Substitutions in a minibinder against an SDR family oxidoreductase

The target was an SDR family oxidoreductase from Alphaproteobacteria.

Target sequence: MAHFFITGAARGIGRALASQALQRGRAVTVSVRAASDLSKVPDGVEAVVFDVRDDAAVATVAAGIDRPVDVLVNNAGVIGPARQSTLDMDFDGFAETLAINTLAPLRVSQAFLPLLRRSDRPRIVTISSAMGRLSYQKSDRIAYRASKAAVNKVMQGLATDLRSEGIAVQCVHPGWVRTDMGGPQADIDVAESAGGILDRAEALELVDTGSFVNYDGSTIDW

Starting minibinder sequence: GEAHDREIVREVRLAIEHYRKKGGYRKPSNRRHLEPAVLFIVSQGASPDAARRVARVLRRAARRDGSARPRVARILAGIARMAQ

Structure prediction before any mutation:
Amino acid sequence: MAHFFITGAARGIGRALASQALQRGRAVTVSVRAASDLSKVPDGVEAVVFDVRDDAAVATVAAGIDRPVDVLVNNAGVIGPARQSTLDMDFDGFAETLAINTLAPLRVSQAFLPLLRRSDRPRIVTISSAMGRLSYQKSDRIAYRASKAAVNKVMQGLATDLRSEGIAVQCVHPGWVRTDMGGPQADIDVAESAGGILDRAEALELVDTGSFVNYDGSTIDW
Amino acid sequence: GEAHDREIVREVRLAIEHYRKKGGYRKPSNRRHLEPAVLFIVSQGASPDAARRVARVLRRAARRDGSARPRVARILAGIARMAQ
């Protein structure tokens, strides 16, 4: 039974990922940021409490998991501060956005390497965004966009460094999803996004490592 | 502040409730997740007073479930190290 570890599963895409992975017969462990969010985790899913920004907490949680992790899903993320234009920026909020969206996926991935190395088919999937594409010249939510551009490069580098170990690494754009981040104008619902992300994770092979794809499997430019 | 301390203690109670509940610990591994959760919560700036209240809450939990005693002892030691 494949074991999924999913960060940020109290709501939205993360919660749907956990529910659907469980429905597919996978073992699921998730993180939530606060104990008050534990009640939001689907029945049958194991939950841990930590903030992905906290090195010691991430290391402690990883050391406490006593089975392989076959798929690590770096899903925890934020939309950035209320003020995030290039002309009016909350710089503390920008730094926080980078800490959660960019640095934490690498931190969590490094901490989970011992668990991934125990898998017969280890995979790291990071939820990124088409909003981070450099060719996409929109400037709204620039802190968010920058954080997703940066995580794309970080995970591409991780893929290069893990190729010889047989650990496949991929970034996935979840689509424009009707969540707190995507708002009511979004193109797809949470269930469709989560299903597509799980399809990508289940299909991910080493030949695909270092790629950036849409939830539906189509390729996307960096 | 005192409001933050109350939040810390409340978060610890919620973690204990989740990992102790019959449905919440149907998998044996859920019980082992209490320790990292409490240490993380306390690390969010618990005052000495909040840490003492957390310790009392944990000792009460151990009295209700004797199998939790070794786990609670490790958590209490971890909290004490944070106070240094």
């Amino acid at each position: 039974m494949a074991h999924f570890f999913i960060t940020g599963a109290a709501r939205g895409i993360g919660r749907a990922l956990a529910s659907q992975a469980l429905q597919r017969g996978r073992a699921v462990t998730v993180s939530v940021r606060a104990a008050s969010d534990l009640s939001k985790v689907p029945d049958g899913v194991e939950a841990v409490v930590f903030d992905v920004r906290d090195d010691a907490a991430v290391a402690t949680v990883a050391a406490g998991i006593d089975r392989p992790v076959d798929v690590l899903v770096n899903n925890a993320g934020v939309i950035g501060p209320a003020r995030q234009s290039t002309l009016d920026m909350d710089f503390d909020g920008f730094a926080e956005t980078l800490a959660i969206n960019t640095l934490a996926p690498l931190r969590v991935s490094q901490a989970f390497l011992p668990l991934l190395r125990r898998s017969d088919r280890p995979r790291i999937v990071t939820i990124s965004s088409a909003m981070g594409r450099l060719s996409y010249q929109k400037s709204d939510r620039i802190a968010y966009r920058a954080s997703k551009a940066a995580v794309n490069k970080v995970m591409q580098g991780l893929a290069t460094d893990l190729r010889s170990e047989g650990i496949a690494v991929q970034c996935v754009h979840p689509g424009w999803v009707r969540t707190d981040m995507g708002g009511p104008q979004a193109d797809i619902d949470v269930a469709e996004s989560a299903g597509g992300i799980l399809d990508r994770a289940e299909a991910l092979e080493l030949v695909d490592t270092g790629s950036f794809v849409n939830y539906d499997g189509s390729t996307i430019d960096w | 502040g005192e409001a933050h301390d109350r939040e810390i203690v409340r978060e610890v109670r919620l973690a204990i409730e989740h990992y102790r509940k019959k449905g919440g610990y149907r998998k044996p591994s859920n019980r082992r997740h209490l320790e990292p959760a409490v240490l993380f919560i306390v690390s969010q700036g618990a005052s000495p007073d909040a840490a003492r209240r957390v310790a009392r809450v944990l000792r009460r939990a151990a009295r209700r479930d004797g199998s939790a005693r070794p786990r609670v002892a490790r958590i209490l030691a971890g909290i004490a190290r944070m106070a240094q």

Every structure here is a model, and every outcome is a prediction drawn from the modeled interface, not a measurement.

1. E11W, in the binder's first helix, was strongly disfavored by the calculation. E11 had rested against target A34 and A35, hydrogen bonding to the backbone of A35 and S36 and to the S36 side chain. With tryptophan, the binder could not be placed reliably on the target. A carboxylate can accept several hydrogen bonds at once, a role that the bulky indole probably could not fill.

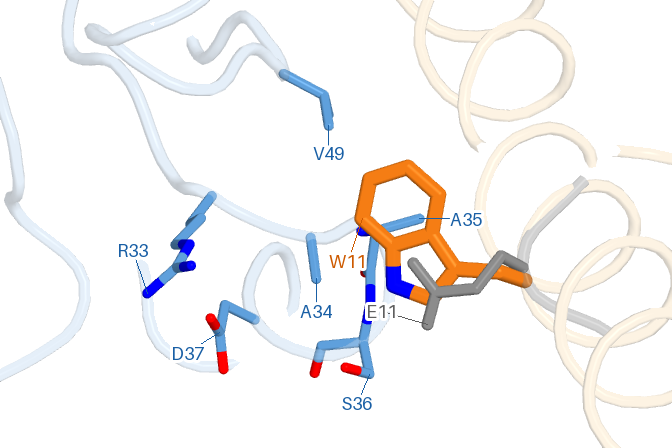
E11W is overlaid on the parent pose near target A34, A35 and S36, with the old side chain in gray, the new one in orange and target residues in blue. Dashes in these pictures mark polar contacts in a single prediction; the text counts only contacts that most of the models share.

2. A37V, in the second helix, was predicted to weaken binding. The alanine had sat against V49 on a target strand, and the variant had no dependable docked position. Valine is branched close to the backbone and less suited to a helix, so it may have crowded a spot where a methyl group was enough.

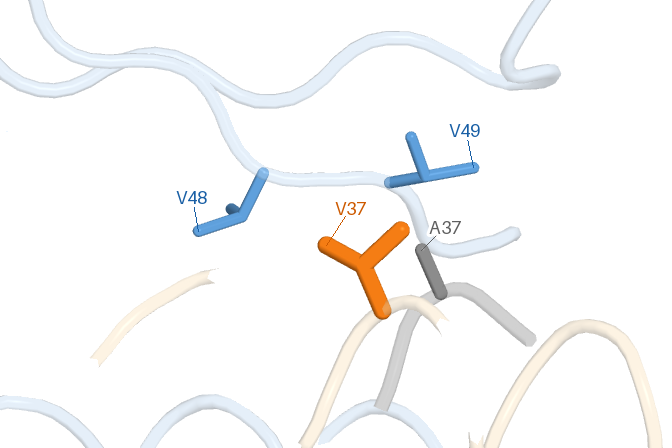
A37V is shown beside target V48 and V49.

3. The second-helix substitution F40R was computed to be highly unfavorable. F40 had covered a broad patch made of target V49, F50, D51, D54 and A57. Although the two aspartates might seem to invite an arginine, no convincing complex emerged. The patch appeared to suit a flat ring better than a flexible, charged chain.

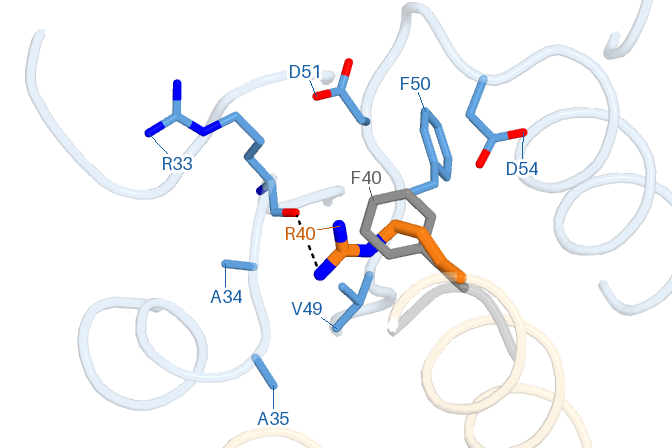
F40R is shown with target V49, F50, D51 and D54.

4. L14R in the first helix and R32K in the second were together predicted to be very harmful. Binder L14 had leaned on target A35 and S36, while R32 had formed a salt bridge with target D66. The variant's placement was uncertain. Either a charge at the leucine's packing site or the shorter reach of lysine could have been responsible, but the trial did not separate them.

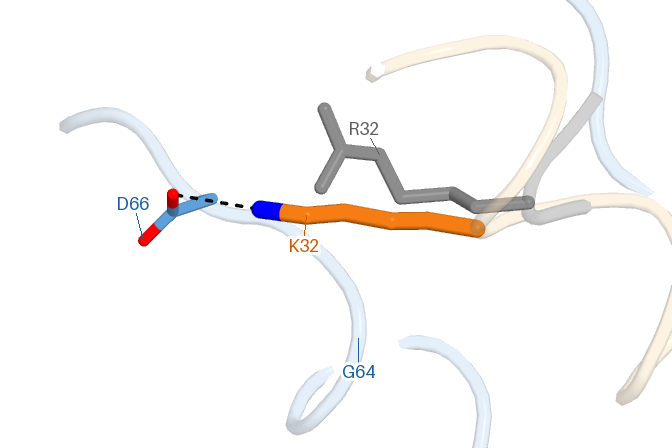
R32K is shown near target G64 and D66.

5. The calculation strongly disfavored A15S, in the first helix. A15 had only grazed target A35 and L38, yet the serine variant lacked a reliable binding arrangement. Such light contact did not explain so large an effect, though a hydroxyl may have been costly in nonpolar surroundings.

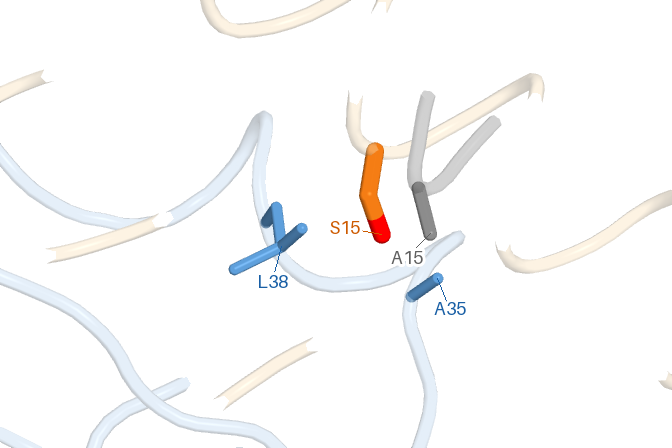
A15S is shown next to target A35 and L38.

6. H18L, also in the first helix, was predicted to weaken binding greatly. The histidine had lain against target L38, and with leucine the model found no trustworthy fit. Pairing two leucines is chemically reasonable, so the result suggested that this position needed something beyond hydrophobicity, perhaps a flat ring or a polar group.

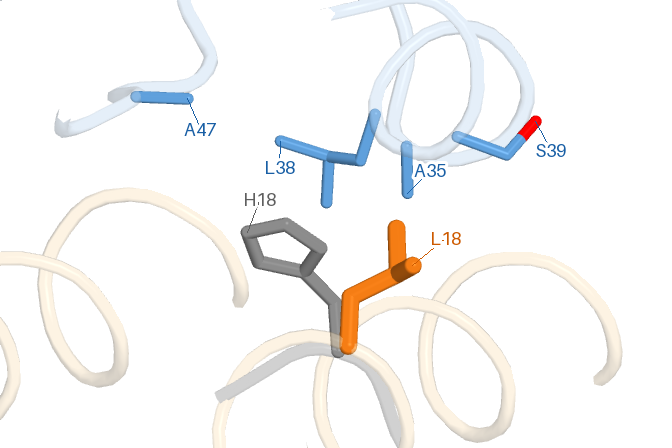
H18L is overlaid on the parent pose near target A35, L38, S39 and A47.

7. H18Y, at the same position, was strongly favored by the calculation. Tyrosine kept the contact with target L38 and also reached A47 on the strand. Elsewhere, binder R32 gained a hydrogen bond to the backbone of target G64, and binder P36 settled against target T60 and V61. Taken with the leucine result, this suggested that an aromatic ring suited the site and that a longer one could span the target's helix and strand. The H18Y variant replaced the starting design as the parent sequence.

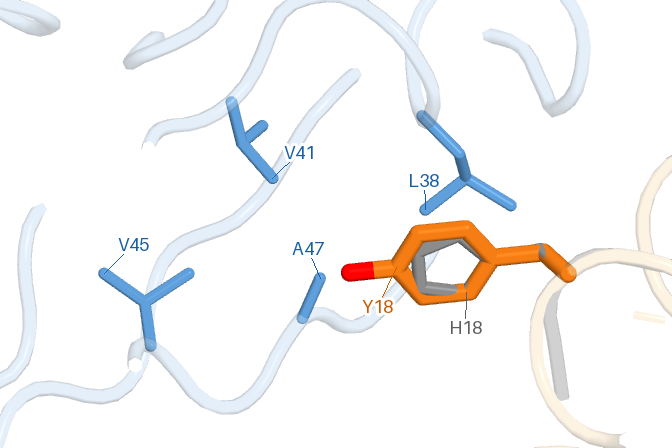
H18Y is shown among target L38, V41, V45 and A47.

8. Combining R10E in the first helix with F40N in the second was computed to be unfavorable. Binder position 10 made no lasting target contact with either residue. N40 hydrogen bonded to the backbone of target V49 and still met A57, but it gave up the rest of the ring's packing, and binder E11 lost its contact with target A34. The smaller footprint at position 40 was a plausible cause, although the charge reversal at position 10 could have contributed.

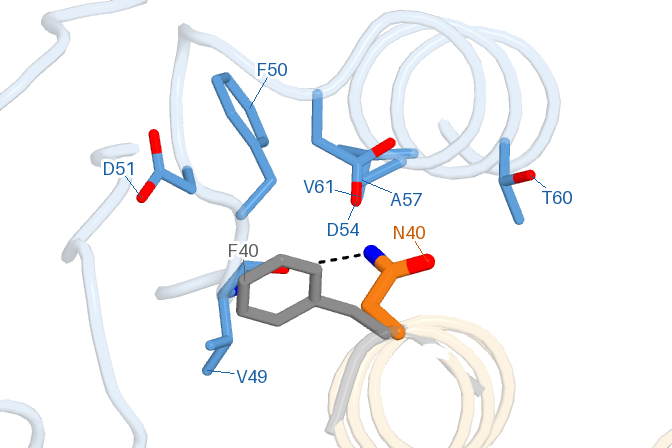
F40N is shown with target V49, F50, D51, D54 and A57.

9. S29R, in the second helix, was predicted to strengthen binding. Serine had hydrogen bonded to target E46, whereas arginine formed salt bridges with both E46 and D66. It also lay against target R67, so the pairing with two acids apparently outweighed a nearby like charge. Binder Y19, K27 and N30 gained packing with target A47, G44 and E46, respectively, while the R32 and P36 contacts acquired in trial 7 disappeared. S29R joined H18Y in the parent sequence.

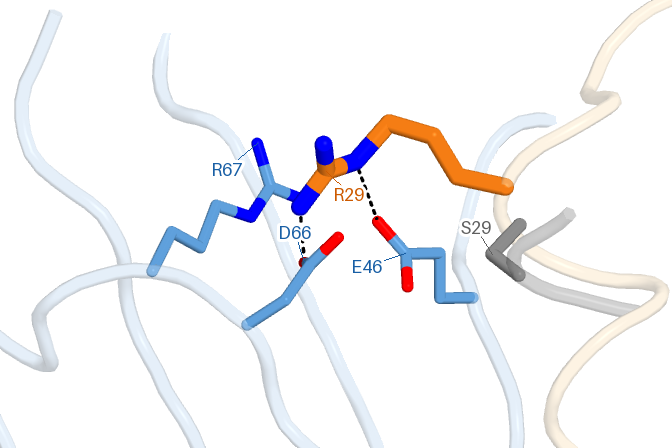
S29R is shown with target E46, D66 and R67.

10. Y25F, in the loop between the first two helices, was predicted to be very harmful. Neither residue touched the target consistently. The three packing contacts gained in trial 9 were lost, while binder K22 found the backbone of target V45 and binder P36 returned to target T60 and V61. Direct contacts did not explain the penalty, but the tyrosine hydroxyl may have helped to shape the loop and position its neighbors.

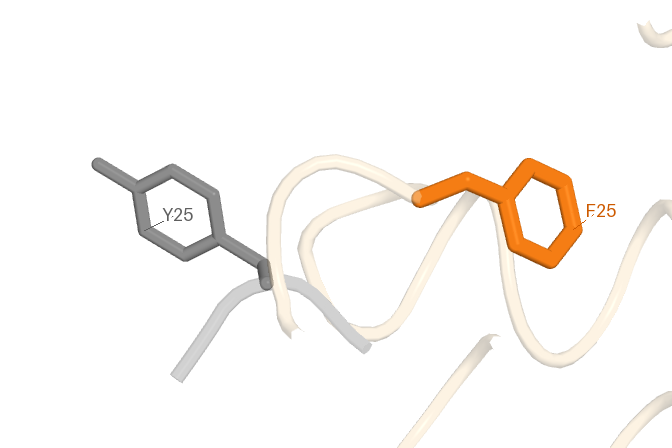
Y25F is shown with the parent binder overlaid on the variant's pose and no target residue near enough to draw.

11. In the second helix, H33K was computed to be highly unfavorable. H33 had hydrogen bonded to target E46 and rested on A47 and V48. Lysine made a salt bridge with E46 and kept V48 but no longer met A47. Binder R29 also lost its bridge to target D66, and binder Y19 and K27 lost their packing with target A47 and G44. Another positive charge at E46 may have disturbed R29, a reminder to weigh a new salt bridge against the contacts it displaces.

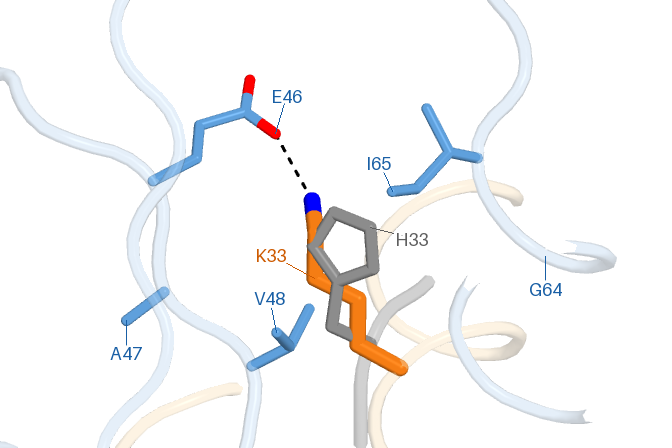
H33K is shown beside target E46, A47 and V48.

12. The calculation disfavored N30D, in the second helix. The asparagine had touched target E46 and hydrogen bonded to the backbone of A47. Aspartate kept neither interaction and put a negative charge near E46, and binder Y19 and K27 again lost packing. Repulsion and the removal of the amide's hydrogen bond donor were both likely contributors.

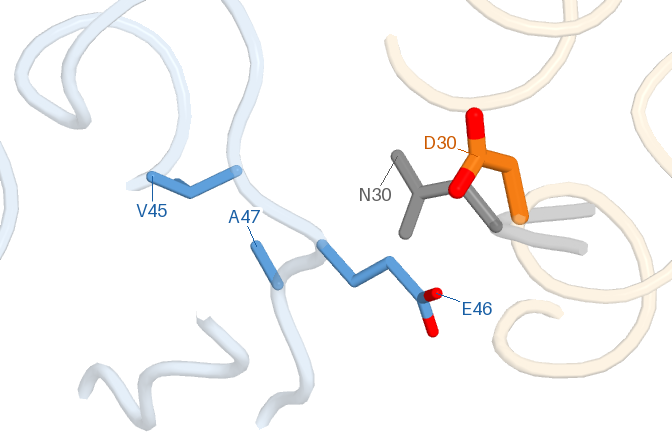
N30D is shown near target V45, E46 and A47.

13. A large weakening of binding was predicted for Y19D, in the first helix. Y19 had lain against target A47 and hydrogen bonded to its backbone, and the aspartate variant could not be docked with confidence. The short side chain probably failed to reach the strand, and its charge may have been unwelcome in the region of target E46.

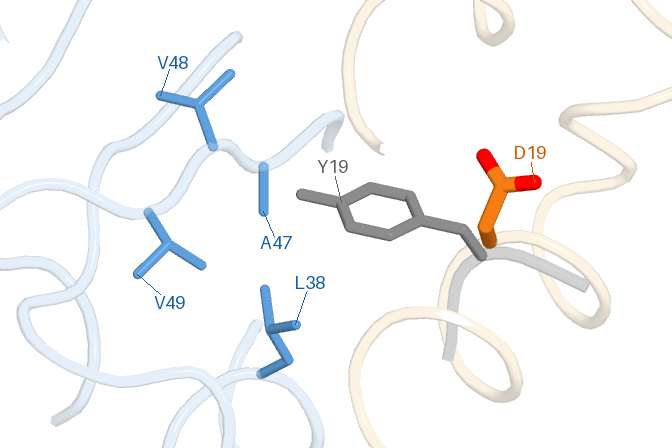
Y19D is shown with target L38, A47, V48 and V49.

14. P36S in the second helix and P48A in the third were together predicted to be helpful. Binder P36 had only brushed target V49, T60 and V61, whereas the serine packed against V61. Binder position 48 had no sustained target contact before or after. Binder R29 and R32 added packing with target D66 and G64, respectively, while the Y19, K27 and N30 packing from trial 9 was lost. Proline lacks a backbone amide hydrogen and can distort a helix, so replacing either one may have let the binder seat better. Neither substitution could be credited alone, and both entered the parent sequence.

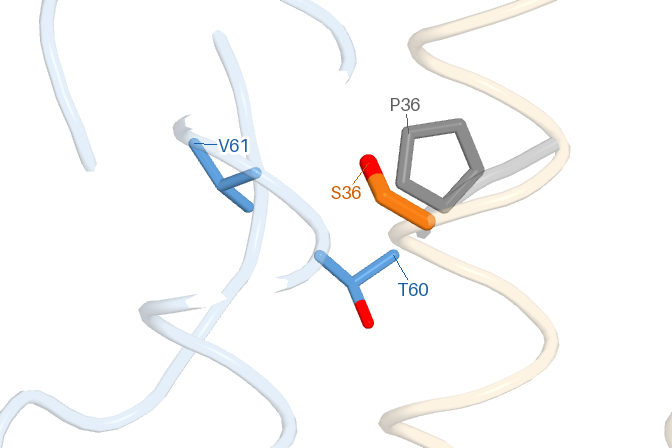
P36S is shown beside target T60 and V61.

15. I41V, in the second helix, was computed to be unfavorable. Isoleucine had made glancing contact with target A35, which the shorter valine did not maintain. That small change did not clearly account for the result, and the missing carbon may also have mattered to packing within the binder.

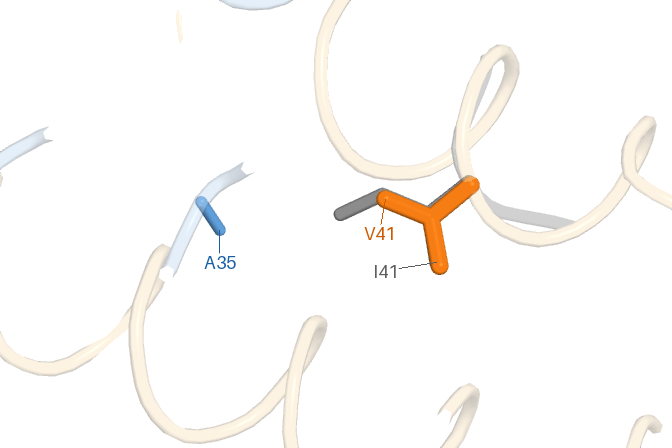
I41V is shown near target A35.

16. F40H was predicted to weaken binding. Histidine retained contact with target V49, F50, D51, D54 and A57, and it added hydrogen bonds to the D51 backbone and to D54. As with arginine and asparagine here, a more polar side chain may have paid more to shed water than it recovered at the interface. Phenylalanine stayed in the parent sequence.

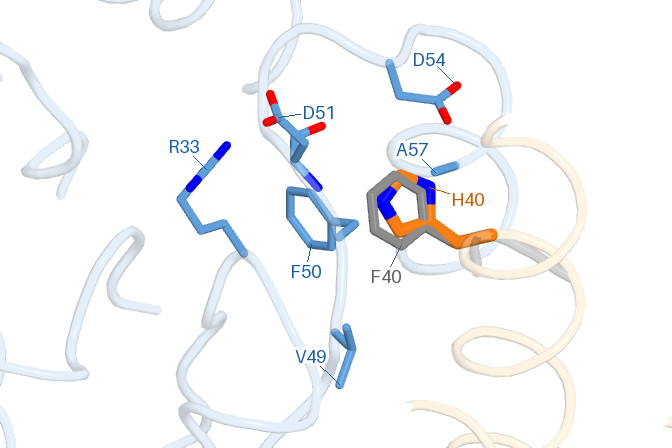
F40H is shown with target V49, F50, D51, D54 and A57.

The best design overall carried H18Y, S29R, P36S and P48A. It was strongly favored over the starting design by the calculation, and its interface was modeled with confidence.

Final sequence: GEAHDREIVREVRLAIEYYRKKGGYRKPRNRRHLESAVLFIVSQGASADAARRVARVLRRAARRDGSARPRVARILAGIARMAQ

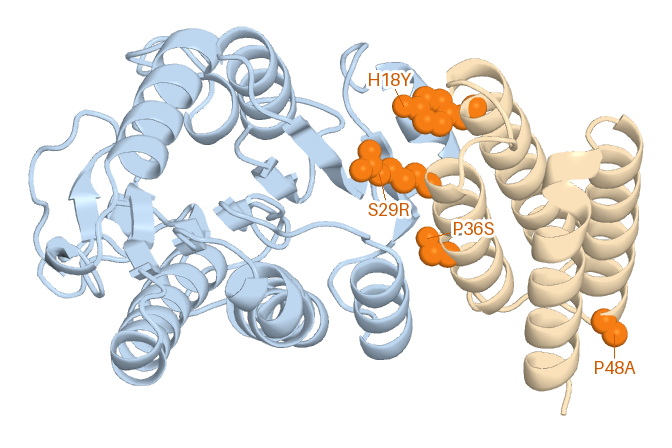
The whole final complex is shown with the target in pale blue, the binder in pale orange and the side chains that differ from the start as orange spheres.

For this target, the predictions favored a binder that covered the strand from E46 to F50 and held the helices and loops on either side. Aromatic binder residues carried much of that surface: Y18 across target L38 and A47, Y19 at the A47 backbone, and nonpolar F40 on the patch around target V49 and F50. At one edge, binder E11 supplied hydrogen bonds to target A35 and S36, with binder L14 packed alongside. At the other, binder R29 paired with the target acids E46 and D66, supported by binder R32 at D66 and H33 at E46.

The predictions also favored keeping small alanines at binder positions 15 and 37, isoleucine at 41 and tyrosine at 25, and replacing the prolines at 36 and 48, which were tested only as a pair. They disfavored tryptophan at 11, leucine at 18, aspartate at 19 or 30, lysine at 33 and polar replacements at 40, even where a substitution brought a new hydrogen bond or salt bridge.